Scientist: The target is an (S)-ureidoglycine aminohydrolase cupin domain-containing protein from Chloroflexota.

Target sequence: MSNQDGLIRSIDPHSAVLDSWPITERDILQGTPAASGKVLWQSDNQCLLNGVWSCTPGSFEFDFTWDETIYFINGRVEISDESGHSQIYNGGDYIHITKGTKTVWKVKQKILKVFYIRSDDPVVF

Starting minibinder: MKFLERFAKKNPEFKKKYEALKEKVKSLSDDEREDEWFDLAGLFPNLISQAEYDEGLAEILAIQ

Colleague: All structures and binding effects here are model predictions, and experiments might show otherwise.

Scientist: Is the binder predicted to bind better or worse after Glu34 to Ile and Leu57 to Phe? Glu34 meets the target's Arg76, Lys108 and Gln109, and Leu57 rests against Gln109.

Colleague: Better, by prediction, so this becomes the parent. Ile34 gives up a salt bridge to Arg76 and a hydrogen bond to Gln109 but still lies against Lys108, while Phe57 covers Gln109. The binder's Asp35 now pairs with Arg76, perhaps compensating. Either mutation could supply the gain.

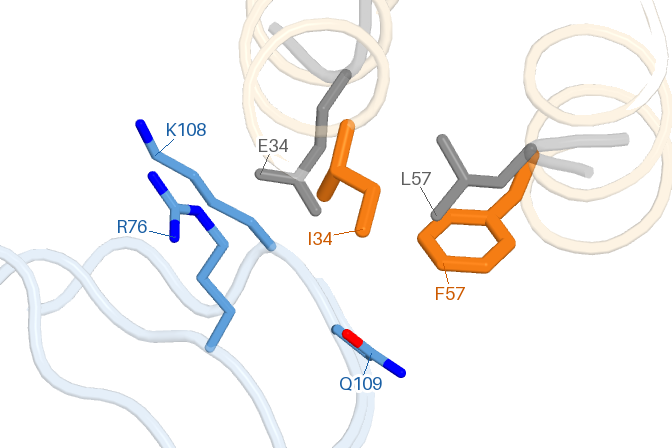
Glu34 to Ile and Leu57 to Phe, with old side chains gray, new ones orange, and target Arg76, Lys108 and Gln109 blue. These views use one predicted model apiece and draw its polar contacts as dashes; some don't hold up in repeat predictions, and the text doesn't count them.

Scientist: Does Asp31 to Ser with Phe57 to Val lose or gain modelled affinity? Asp31 forms a salt bridge with the target's Arg76, and Phe57 contacts its Gln109.

Colleague: It loses predicted affinity. Ser31 hydrogen-bonds to Arg76, but Val57 hardly reaches Gln109, so the smaller side chains may cover too little.

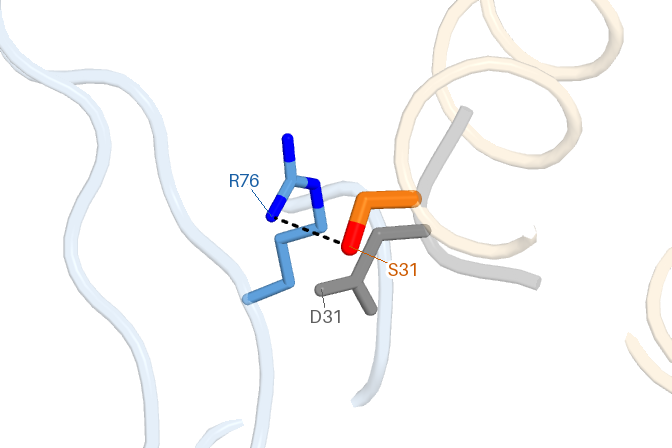
Asp31 to Ser beside target Arg76.

Scientist: Would Phe38 to Tyr with Gln50 to Phe make a stronger or weaker candidate? Phe38, on helix 3, sits against the target's Gly58, Lys106, Val107 and Lys108. Gln50 only brushes Thr32, Thr56 and Pro57.

Colleague: Much weaker, the model suggests, with no reliable placement on the target. The added hydroxyl may not fit, though Phe50 could also be responsible.

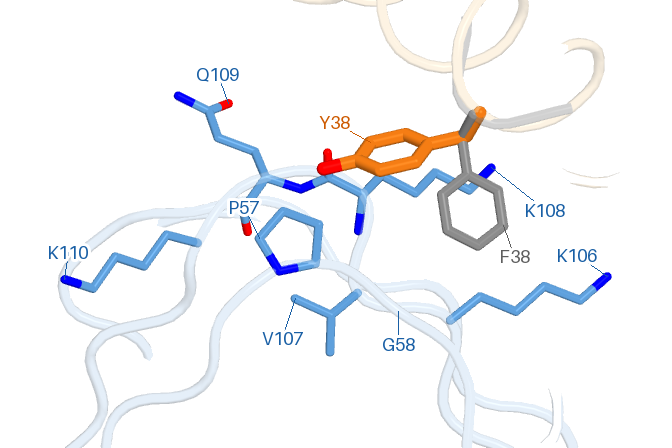
Phe38 to Tyr, overlaid on the parent's pose, near target Gly58 and Lys106 to Lys110.

Scientist: Would Asp31 to Lys and Gln50 to Asp make the binder better? They replace the bridge to the target's Arg76 and a glancing contact around its Thr32.

Colleague: Probably not; it is predicted to be worse. Asp50 hydrogen-bonds to Thr32. Lys31 lies against the target's Asn90 and Arg76, where the two positive charges plausibly repel.

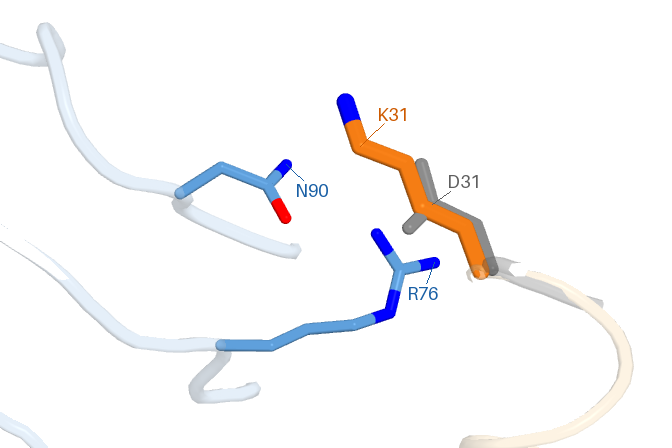
Asp31 to Lys beside target Arg76 and Asn90.

Scientist: Is Phe38 to Tyr with Pro45 to Tyr expected to impair binding? Phe38 covers the target's Gly58 patch, while Pro45, in a loop, makes no lasting contact.

Colleague: Yes, predicted binding is badly impaired, and no dependable pose emerges. Tyr38 is common to both such mutants, which casts suspicion on it, but losing proline could also loosen the loop.

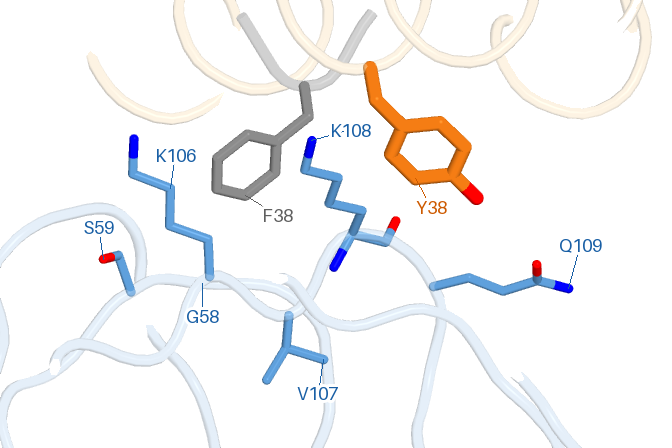
Phe38 to Tyr, overlaid on the parent's pose, near target Gly58, Ser59 and Lys106 to Gln109.

Scientist: Does Phe38 to Glu with Pro45 to Asp enhance computed affinity? Again, only Phe38 has steady contacts, including the target's Lys106 and Lys108.

Colleague: No, expected affinity is greatly diminished, and the binder's position is uncertain. Lysines might seem to invite an acid, but their long hydrocarbon stems can also support a ring, which may matter more here.

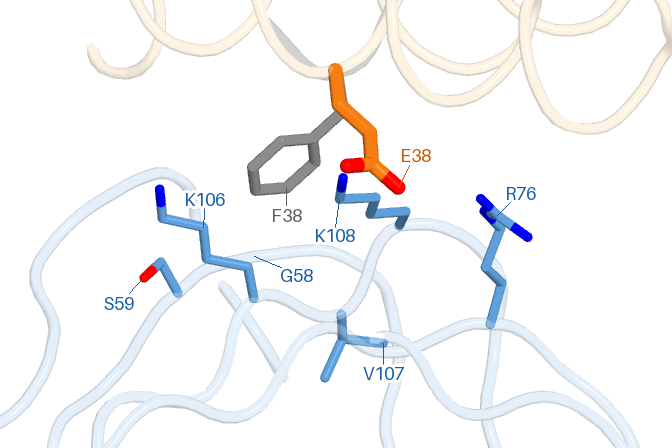
Phe38 to Glu, overlaid on the parent's pose, near target Gly58, Lys106 and Lys108.

Scientist: Is modelled binding better or worse after Ile34 to Glu and Ser49 to Asp? Ile34 leans on the target's Lys108, and Ser49 is a loop residue without a steady partner.

Colleague: Far worse in the prediction, with no convincing pose. The starting design binds in the model with Glu34, so Asp49 or the combination may be the trouble.

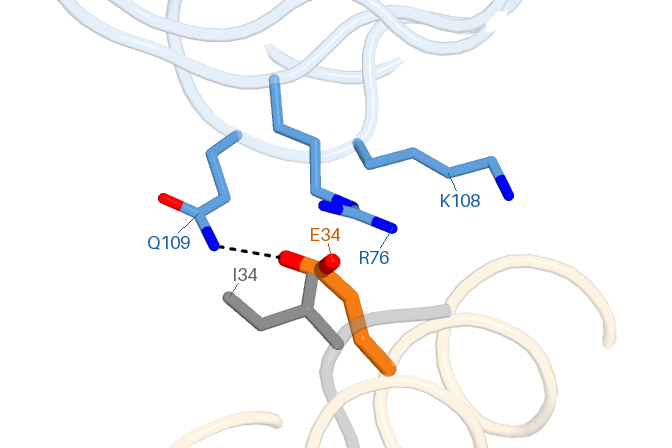
Ile34 to Glu near target Arg76, Lys108 and Gln109.

Scientist: Is predicted affinity lost or gained with Asp31 to Glu and Phe38 to Lys? These positions contact the target's Arg76 and its Lys106 to Lys108 stretch, respectively.

Colleague: Much is lost, according to the model, which cannot place the binder reliably. Glu31 keeps its charge, so I suspect Lys38, which would bring positive charge between target lysines.

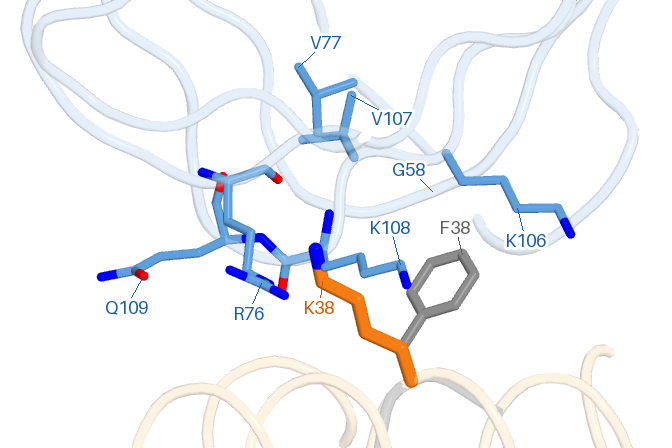
Phe38 to Lys, overlaid on the parent's pose, near target Gly58, Lys106 and Lys108.

Scientist: Is Ile34 to Val with Phe38 to Leu a stronger or weaker candidate? Both original residues touch the target's Lys108, and Phe38 also reaches Gly58, Lys106 and Val107.

Colleague: Much weaker, as computed, and the binder shifts. Val34 retains Lys108, while Leu38 meets the target's Pro57 and both lysines but misses Gly58 and Val107. The binder's Asp35 trades Arg76 for Lys106 and nears the target's like-charged Glu78. Hydrophobicity alone seems insufficient without the size and shape.

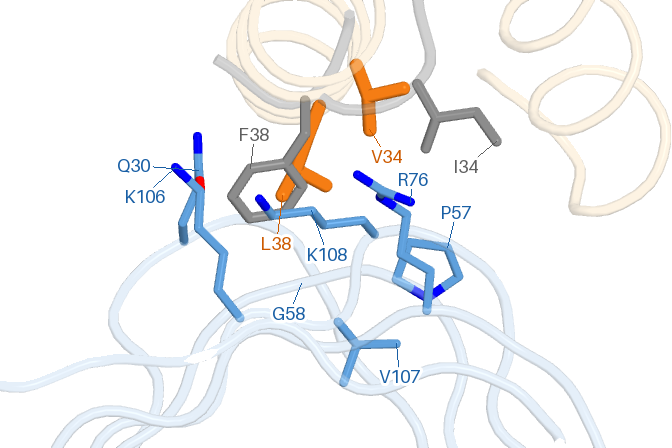
Phe38 to Leu and Ile34 to Val near target Pro57, Gly58, Lys106 and Lys108.

Scientist: Would Phe38 to Ala and Tyr53 to Arg improve it? Phe38 occupies the target's Gly58 patch. Tyr53, on helix 4, rests on its Pro57 and hydrogen-bonds to its Lys108 backbone.

Colleague: Probably not; the prediction is far worse and offers no trustworthy pose. Removing both rings likely strips away much of the buried surface.

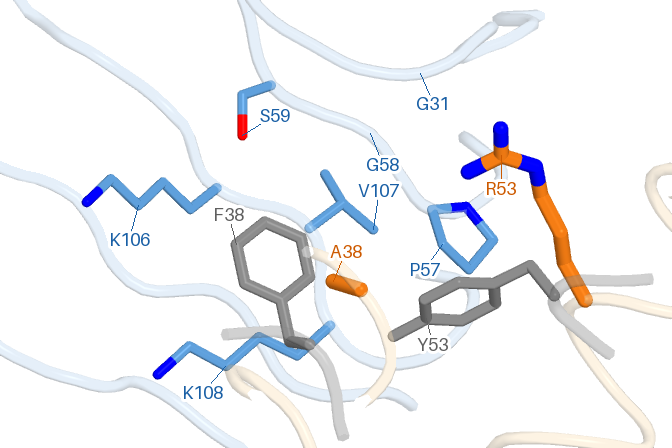
Phe38 to Ala and Tyr53 to Arg near target Pro57, Gly58 and Lys108.

Scientist: Do Asp35 to Glu and Pro45 to Thr impair predicted binding? Asp35 bridges the target's Arg76 and Lys108, while Pro45 has no regular partner.

Colleague: Yes, severely in the model, leaving no settled pose. Glutamate may be too long for that bridging geometry, or the loop may need its proline.

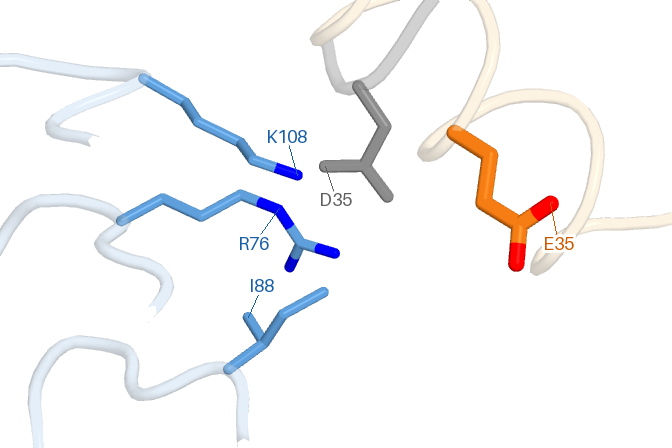
Asp35 to Glu, overlaid on the parent's pose, near target Arg76, Ile88 and Lys108.

Scientist: Is expected affinity enhanced by Asp31 to Ile and Gly42 to Asp? Asp31 pairs with the target's Arg76, and Gly42 grazes its Gln30.

Colleague: No, predicted affinity drops sharply and the placement is unclear. Ile31 offers arginine no polar partner, and Asp42 may crowd a spot where glycine fits.

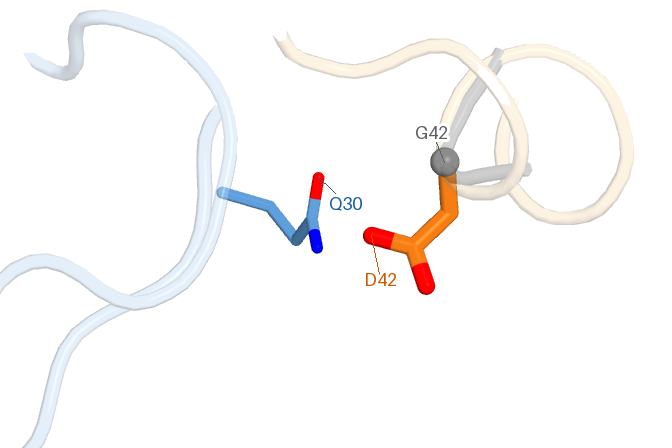
Gly42 to Asp, overlaid on the parent's pose, near target Gln30.

Scientist: Is it expected to bind better or worse after Tyr18 to Leu and Asp31 to Asn? Tyr18, on helix 2, has no stable target contact, and Asp31 has its bridge to the target's Arg76.

Colleague: Better, in the model, and this is the new parent. Asn31 stays against Arg76 without the salt bridge, so that charge appears dispensable. Leu18 makes no steady contact either, and the contacts don't explain the gain.

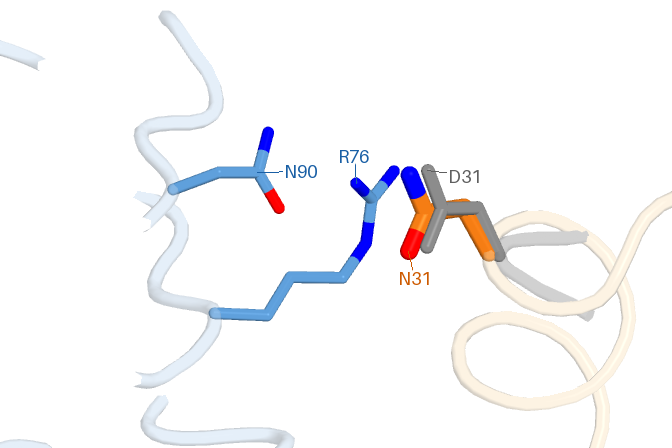
Asp31 to Asn beside target Arg76 and Asn90.

Scientist: Do Asp35 to Trp and Phe38 to Asp lose or gain computed affinity? Asp35 links the target's Arg76 and Lys108, and Phe38 spans Gln30, Gly58 and Lys106 to Lys108.

Colleague: They lose a great deal of predicted affinity, with no credible pose. Bulk replaces charge and charge replaces a ring, probably mismatching both sites.

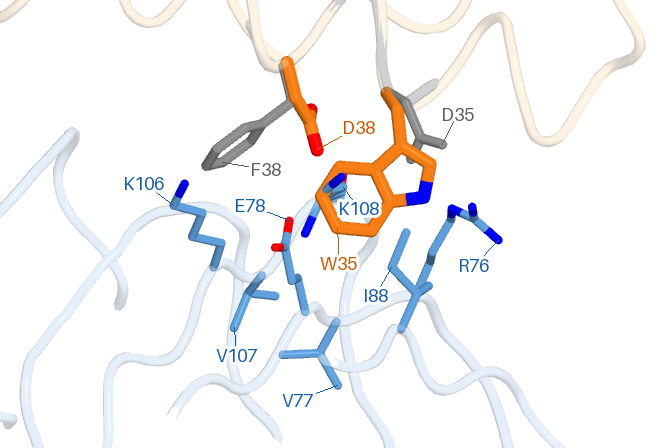
Phe38 to Asp and Asp35 to Trp, overlaid on the parent's pose, near target Arg76, Lys106 and Lys108.

Scientist: Is Gly42 to Ser with Tyr53 to His predicted to be stronger or weaker? Gly42 skims the target's Gln30, and Tyr53 holds its Pro57 and Lys108 backbone.

Colleague: Weaker, the prediction suggests. Ser42 finds no steady partner, and His53 lies against the target's Gln30 and Gly31 instead. The binder's Phe38 loses Gln30 and Val107. Despite new hydrogen bonds elsewhere, histidine may be too short to replace tyrosine.

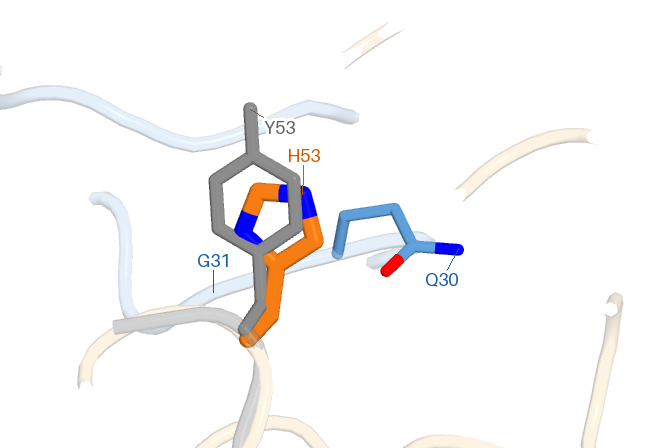
Tyr53 to His near target Gln30 and Gly31, with the parent overlaid on the new pose.

Scientist: Would Leu4 to Phe and Asn46 to Gly make the binder better? Leu4 is on helix 1 and Asn46 in a loop, neither in steady contact with the target.

Colleague: Probably, yes; predicted binding improves and both are kept. Neither new residue engages the target, and the binder's Ile34 loses a contact with the target's Arg76, so the interface offers no explanation. Better internal packing or an easier turn is possible.

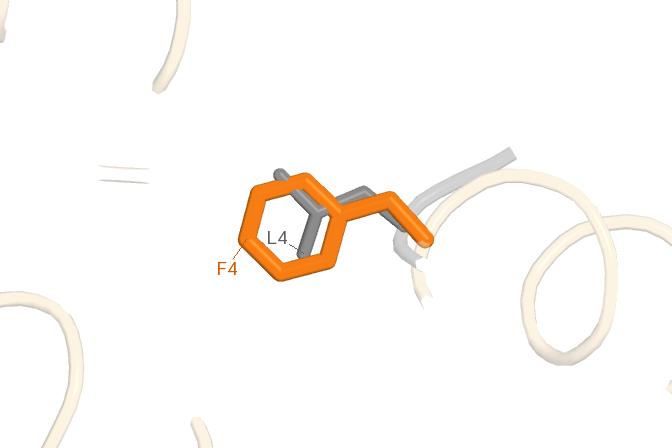
Leu4 to Phe, with no target residue close enough to draw.

Scientist: Which design is best overall?

Colleague: That last mutant, predicted to be far better than the start, with a confidently modelled interface. It carries Phe4, Leu18, Asn31, Ile34, Gly46 and Phe57.

Final sequence: MKFFERFAKKNPEFKKKLEALKEKVKSLSDNERIDEWFDLAGLFPGLISQAEYDEGFAEILAIQ

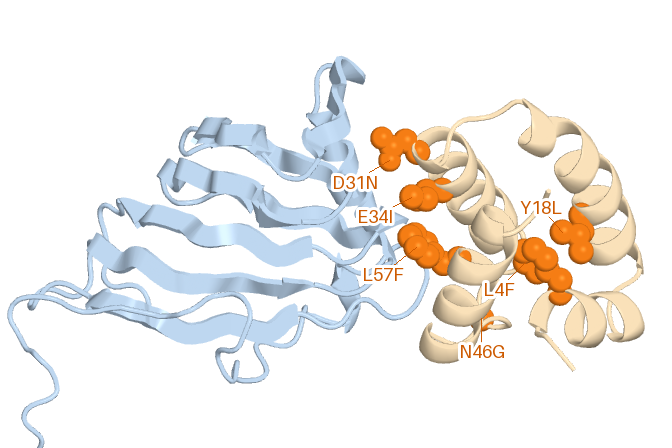
The final complex, with the target pale blue, the binder pale orange and side chains that differ from the start as orange spheres.

Scientist: What does this target want from a binder?

Colleague: The predictions favor Phe38 against the target's Gln30, Gly58 and Lys106 to Lys108, and a short acid, Asp35, bridging Arg76 and Lys108. Around these, they favor hydrophobic Ile34 and Phe57 against Lys108 and Gln109, Asn31 beside Arg76, Gln50 hydrogen-bonding to Thr56, and Tyr53 resting on Pro57 while bonding to the Lys108 backbone.

They disfavor replacing the binder's Phe38, even with tyrosine or leucine, putting positive charge beside the target's Arg76, or changing the binder's Asp35, Gly42, Pro45 or Tyr53. Since every mutant carries paired mutations, each individual preference remains an inference.